Designing a minibinder against a Rieske 2Fe-2S domain protein

The starting design is a helical minibinder of 65 residues that rests its second and third helices on a Rieske 2Fe-2S domain-containing protein from Nitrosopumilales.

Target: MSAKAKLELPDGSQANIKTFPVNHSETVIYPLTSDQTLNKESFRLWQFIRLPPELGGNKNDVSAFRMYSQICLHLWCLWKYWPDPGRKRGECPCHGSMYDPLNGKAFAGPASLQSPPSNVLPMLDLETDGNGNIWILPPIWSPNKNGVVGFGRFLKV

Starting design: QSLAERIMRILRKVIERASPEDAEKFQAFLERLERDPGDEFYKHQVLRILEVYFDQHPEIRDAAQ

Backbone model:
């Protein structure tokens, strides 16, 4: 049985499609543990984004949302989503990599020069329950038919 | 040999061959994994970092065999 998890916001509430603002982001800890030292690890940090309207953020289902690893693909600084007009992108402060929120692809800076799929952020899949609460689906570790998995894969797709 | 043991062996080889700056970061990954080799989530995060790094450094990938 797969072990889905509540998408918990920093205030401890579960994210909900009816209340999370359009064109907004939060840093989310996943997997969340009882050990606060583990909860601070950078690998547990994710950018949870409700897309801007032009990218489908007004939809009332999980397709309006994205959840990406916050680890920059270049040399592992933490990037953030910036909702400002004229930005609406992920930005890494260390070397200037920039990420498209729709698909997680680096489009500027050093991460954008990396070979596919090493220029795409790992993404977690989401689902809603009957009340609009958002759940995180477990990541896929095993290789697909070409020896590559969607998250944590050793080989390229 | 366990996945954690294989990852740690690869990390040691990468540390030997990477630039001093990159090696320092890989050393931190190795030390954390040594503290809890049973952490399934952490193992896979390190593995994906190595996958991305090896795409950009095929000579190191090949040497780490």
């Amino acid at each position: 049985m797969s072990a889905k998890a509540k998408l918990e916001l920093p205030d401890g509430s579960q994210a909900n499609i009816k209340t999370f603002p359009v064109n907004h982001s939060e840093t989310v800890i996943y997997p969340l543990t009882s050990d606060q030292t583990l909860n601070k690890e950078s690998f547990r940090l994710w950018q949870f984004i409700r897309l801007p309207p032009e990218l489908g953020g007004n939809k009332n289902d999980v397709s309006a949302f994205r959840m990406y690893s916050q680890i920059c693909l270049h040399l592992w600084c933490l990037w953030k989503y910036w909702p400002d007009p004229g930005r609406k992108r992920g930005e890494c402060p260390c070397h200037g990599s920039m990420y498209d929120p729709l698909n997680g692809k680096a489009f500027a800076g050093p991460a954008s020069l990396q070979s596919p799929p090493s220029n795409v952020l790992p993404m977690l899949d989401l689902e809603t329950d009957g009340n609009g609460n958002i759940w995180i689906l477990p990541p896929i570790w095993s290789p697909n038919k070409n020896g590559v998995v969607g998250f944590g894969r050793f080989l390229k797709v | 040999q366990s996945l954690a043991e294989r990852i740690m062996r690869i990390l040691r080889k990468v540390i030997e061959r990477a630039s001093p700056e990159d090696a320092e970061k890989f050393q931190a990954f190795l030390e954390r994994l040594e503290r809890d080799p049973g952490d399934e989530f952490y193992k896979h995060q390190v593995l994906r970092i190595l996958e991305v790094y090896f795409d950009q450094h095929p000579e190191i990938r090949d040497a780490a065999q």

Helix 2 lies against the target's E41, F43 and W76. Helix 3 supplies most of the interface, running from the target's W141 and F43 toward its S118 and Q114. Every structure and effect described here is computed by modelling, and none is measured. Each mutant is made from, and compared with, the best design so far, called the template.

Mutant 1. Q45M replaces a helix 3 glutamine that packs against the target's F43. The modelled interface improves, and the mutant becomes the template. Methionine keeps that contact and also reaches the target's F151, while binder R48 gains a hydrogen bond to the backbone of target P117. A flexible, nonpolar side chain probably suits these aromatic neighbours better than an amide does.

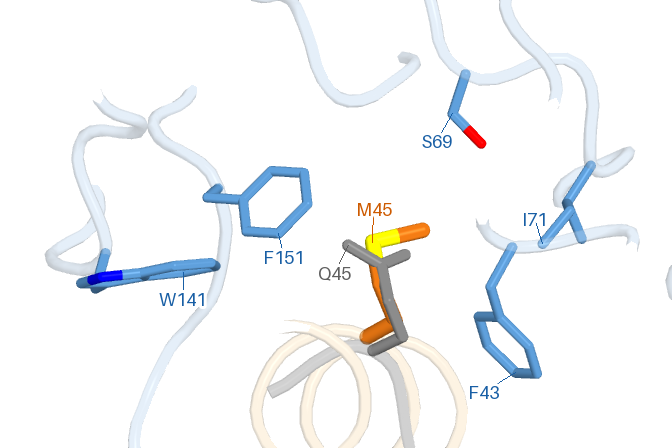
Q45M beside target F43 and F151, with the old side chain gray, the new one orange and target residues blue. Throughout, dashed lines are the polar contacts of just the one model drawn; the text counts only contacts that most of the models share.

Mutant 2. F41W enlarges a helix 3 ring that sits among the target's Y30, P31, F43, W46 and W141. This mutant is expected to be a stronger binder and is carried forward. Tryptophan adds packing on target R44, P139 and F151 and hydrogen-bonds to the backbone of F43, although binder D39 loses its salt bridge to target R44. The indole likely fills the site more fully while offering an NH donor that phenylalanine lacks.

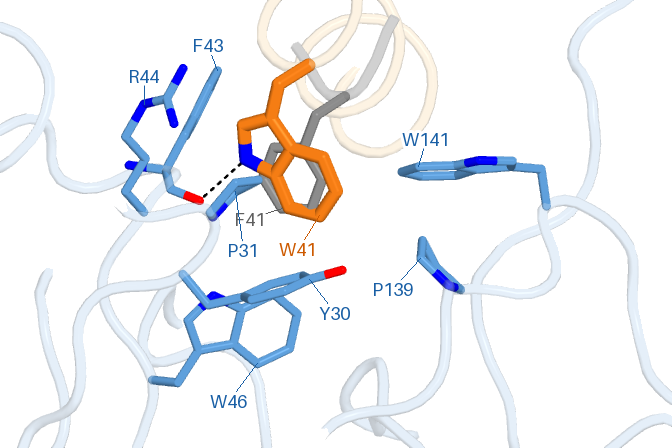
F41W among target Y30, P31, F43, R44, W46, P139 and W141.

Mutant 3. D39Y alters the loop before helix 3, where the aspartate lies near the like charge of target E41. The modelled interface deteriorates sharply, and the template stands. The binder can no longer be placed with confidence, so no contacts are available to explain the loss. Aspartate often caps the start of a helix, a role that tyrosine might fill poorly.

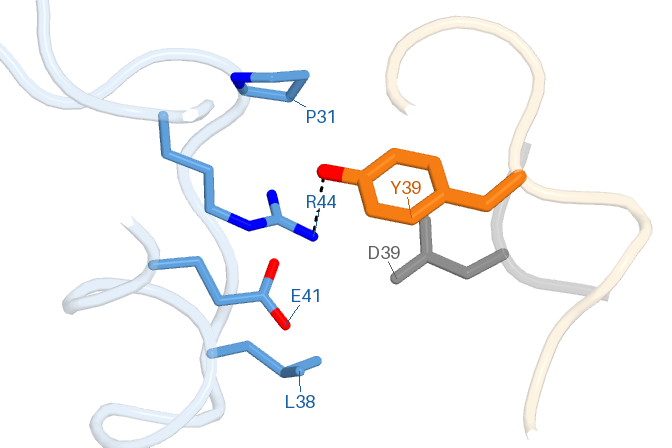
D39Y with target P31, L38, E41 and R44.

Mutant 4. R48F and E51D change helix 3 together. In the template, R48 packs on target P122 and hydrogen-bonds to the backbone of V120, but lies close to the positive R153. Binder E51 forms a salt bridge and a backbone hydrogen bond with that same arginine. The modelled interface improves, and both mutations enter the template. F48 packs on the target's L73, P122 and R153, while D51 keeps the salt bridge and touches L155. Exchanging a repelled charge for a nonpolar ring is a plausible cause, though neither mutation is tested alone.

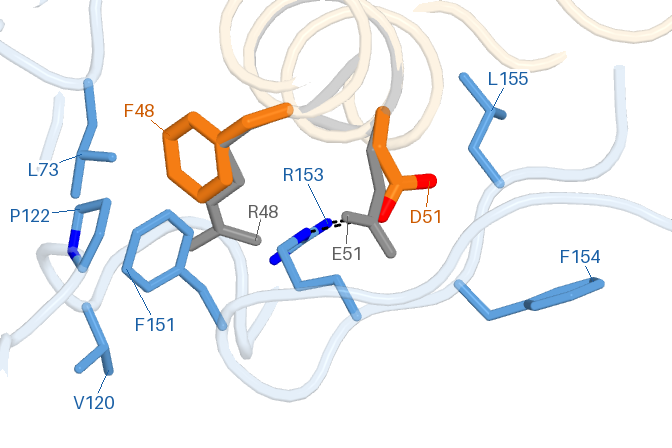
R48F and E51D with target L73, V120, P122, R153 and L155.

Mutant 5. Q65N shortens the binder's last residue, which hydrogen-bonds to the backbone of target K156. Predicted binding is about the same, and the template is kept. Asparagine bonds to the backbone of target N146 instead and packs on G147, while helix 1 loses touch with target V157. The gains and losses may simply cancel.

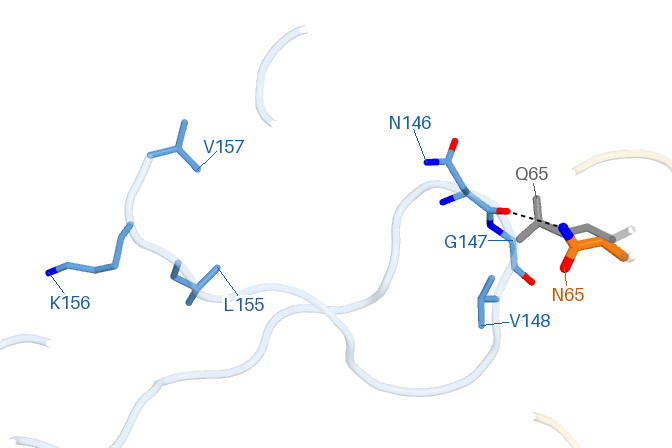
Q65N with target N146, G147, K156 and V157.

Mutant 6. D51A removes the carboxylate that pairs with target R153, from a residue that also touches L155. The modelled interface is essentially unchanged, so D51 stays. Alanine packs on R153 and hydrogen-bonds to it through the binder's backbone. The salt bridge thus seems dispensable, which points toward F48 as the source of the gain in mutant 4 without proving it.

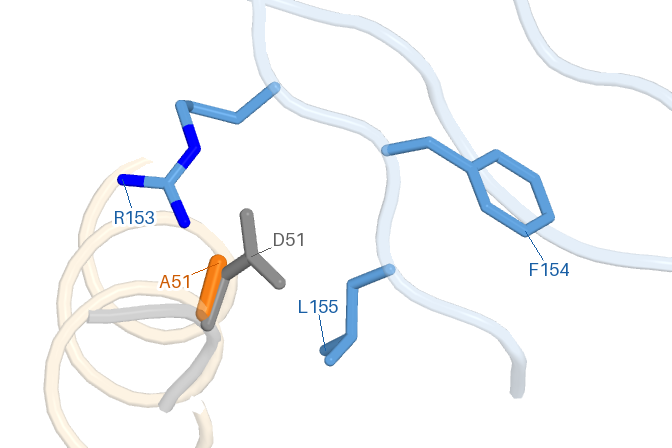
D51A with target R153, F154 and L155.

Mutant 7. Q56E puts a charge at the end of helix 3, where glutamine packs on target Q114. No real change in binding is expected, and the mutation is left behind. Glutamate keeps the packing and adds a hydrogen bond to the backbone of target S115. At the rim of an interface, such a bond probably does little more than replace one to water.

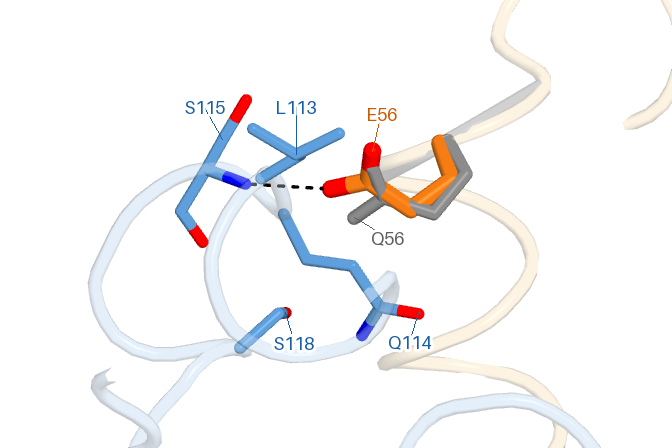
Q56E with target Q114, S115 and S118.

Mutant 8. L3E and L50I replace a helix 1 leucine that packs on target V148 and a helix 3 leucine that grazes target L155. The modelled interface holds level, and neither is adopted. E3 only brushes V148, I50 makes no lasting contact, and binder I10 leaves target V157. These peripheral contacts appear to contribute little.

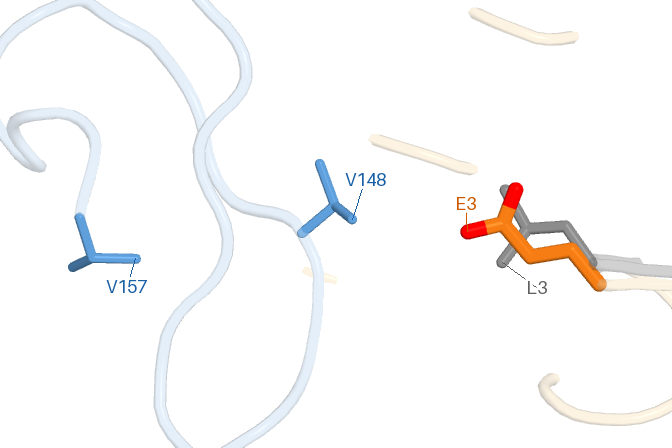
L3E with target V148 and V157.

Mutant 9. F29M swaps out a helix 2 ring that packs on the target's F43 and W76. The mutant is expected to bind about as well as the template, which is retained. Methionine touches both residues, suggesting that this position needs nonpolar bulk more than an aromatic ring.

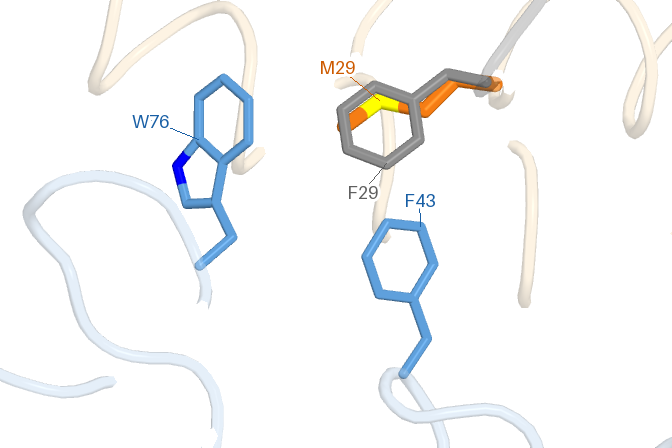
F29M with target F43 and W76.

Mutant 10. R32M and L47S replace a helix 2 arginine, salt-bridged to target E41, and a helix 3 leucine, packed on target V148 and L155. A much weaker binder is expected, and both mutations are dropped. The binder shifts on the target. M32 touches E41 without pairing charges, and S47 stays on V148 and bonds to the backbone of V149 but gives up L155. Either the lost salt bridge or the reduced nonpolar packing could be responsible.

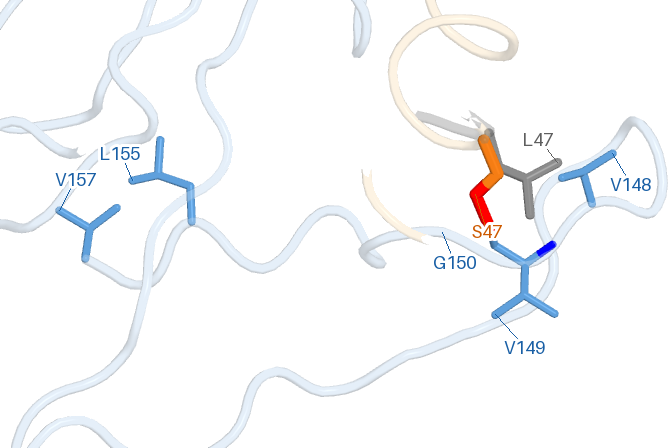
L47S with target V148, V149 and L155.

Mutant 11. R32D and L47N change the same positions, again starting from the salt bridge to target E41 and the packing on target V148 and L155. The modelled interface deteriorates markedly, leaving the template in place. The binder shifts here too. D32 has no stable partner and may be repelled by E41, while N47 bonds to the backbone of target V149 but loses L155. New hydrogen bonds apparently fail to compensate in either mutant, and the two positions remain confounded.

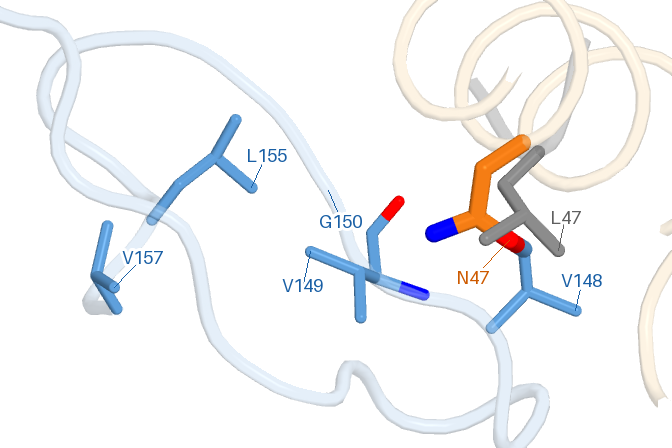
L47N with target V148, V149 and L155.

Mutant 12. L50V trims the helix 3 leucine that just reaches target L155. The modelled interface is neither better nor worse, so L50 remains. Like isoleucine earlier, valine makes no persistent contact, which fits a position marginal to the interface.

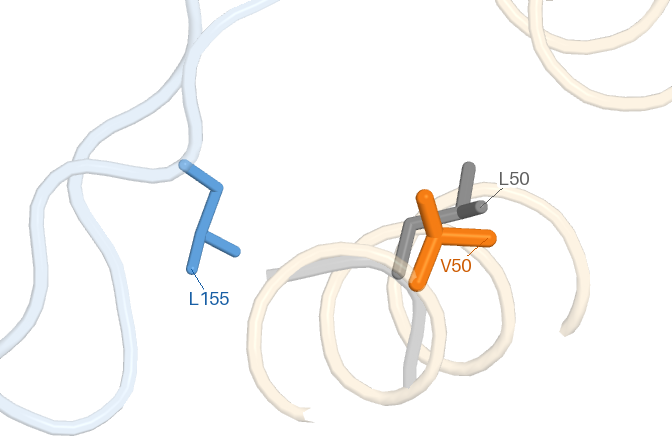
L50V with target L155.

Mutant 13. Q56R places a long, positive side chain where glutamine rests on target Q114. Expected binding hardly moves, and the template is unchanged. Arginine hydrogen-bonds to Q114 and to the backbone of target H74, while binder F26 loses contact with target W76. Since either charge is tolerated, position 56 is probably well exposed to solvent.

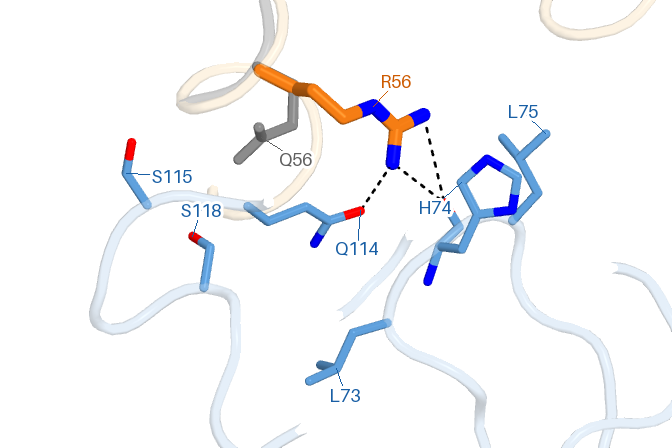
Q56R with target H74, Q114 and S115.

Mutant 14. D39E lengthens the loop aspartate that lies near target E41. The modelled interface stays much the same, and the mutation is not kept. Glutamate packs on target L38 and forms a salt bridge with R44, but remains close to E41. The contrast with tyrosine suggests that this loop favors an acidic residue or cannot accommodate a bulky ring.

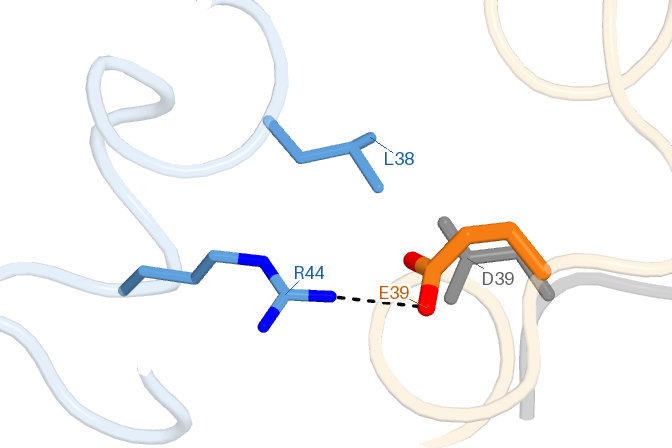
D39E with target L38 and R44.

Mutant 15. R9Q neutralizes a helix 1 arginine that has no regular contact with the target. The predicted effect is negligible, and R9 stays. Glutamine finds no partner either, which likely explains the indifference.

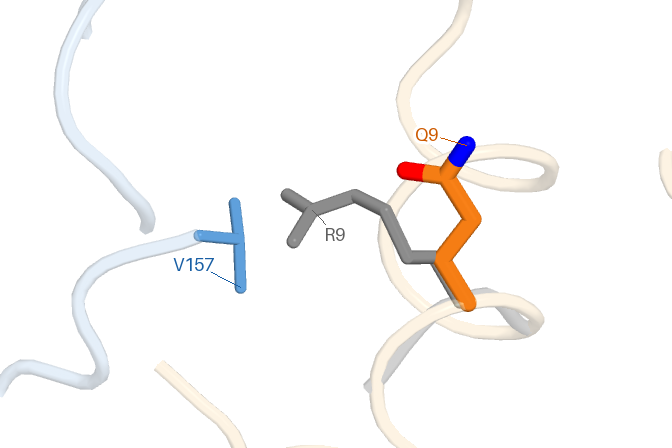
R9Q with target V157.

Mutant 16. I10Y and Q56H replace a helix 1 isoleucine that packs on target V157 and the glutamine that packs on target Q114. This mutant is expected to be a weaker binder and is set aside. Both contacts survive, and H56 adds a hydrogen bond to Q114, so the contacts do not explain the decline. The tolerance of position 56 casts suspicion on the bulkier Y10, but its effect is not isolated.

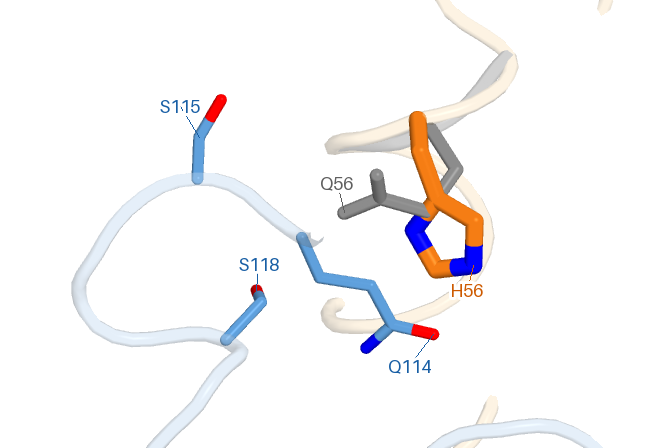
Q56H with target Q114, S115 and S118.

Mutant 17. H44V replaces a helix 3 histidine that packs on target W141. The modelled interface is comparable, and the template is retained. Valine also packs on W141, so the imidazole seems to offer nothing special here.

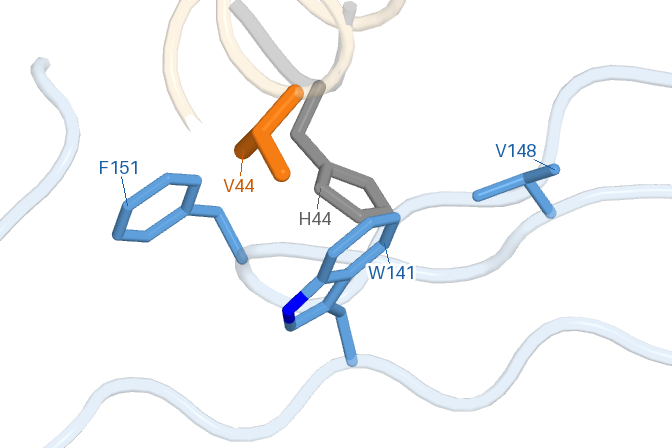
H44V with target W141, V148 and F151.

The best design overall is mutant 4, which carries F41W, Q45M, R48F and E51D. Its interface is modelled with confidence, and it is expected to be a much stronger binder than the starting design.

Final design: QSLAERIMRILRKVIERASPEDAEKFQAFLERLERDPGDEWYKHMVLFILDVYFDQHPEIRDAAQ

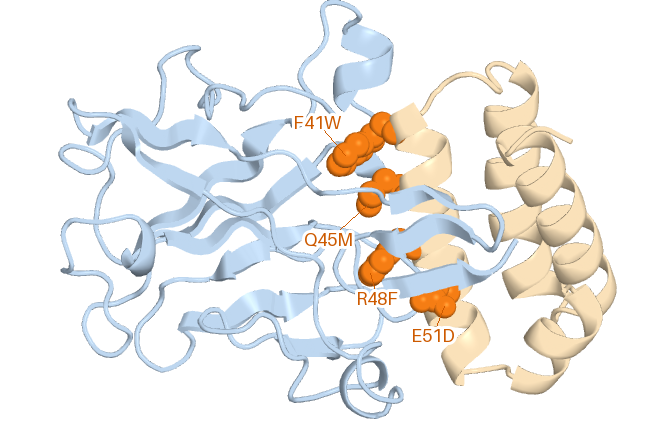
The final complex, with the target pale blue, the binder pale orange and the side chains that differ from the start as orange spheres.

For this target, the predictions favor a largely nonpolar face on the binder's helix 3. They favor tryptophan at binder position 41, in the site lined by target Y30, P31, W46 and W141, and methionine at 45, against target F43. Phenylalanine at 48 appears to suit target L73, P122 and R153, though it is tested only alongside E51D. Binder F29 and I49 cover target F43 and W76, and methionine serves equally at 29.

The predictions also favor keeping binder R32 opposite target E41, L47 against target V148 and L155, and an acidic residue at 39. The changes to avoid are tyrosine at 39, the joint loss of the positive charge at 32 and the leucine at 47, and I10Y combined with Q56H. Binder positions 3, 9, 44, 50, 51, 56 and 65 each accept at least one alternative, and extra polar contacts at the rim bring no predicted gain.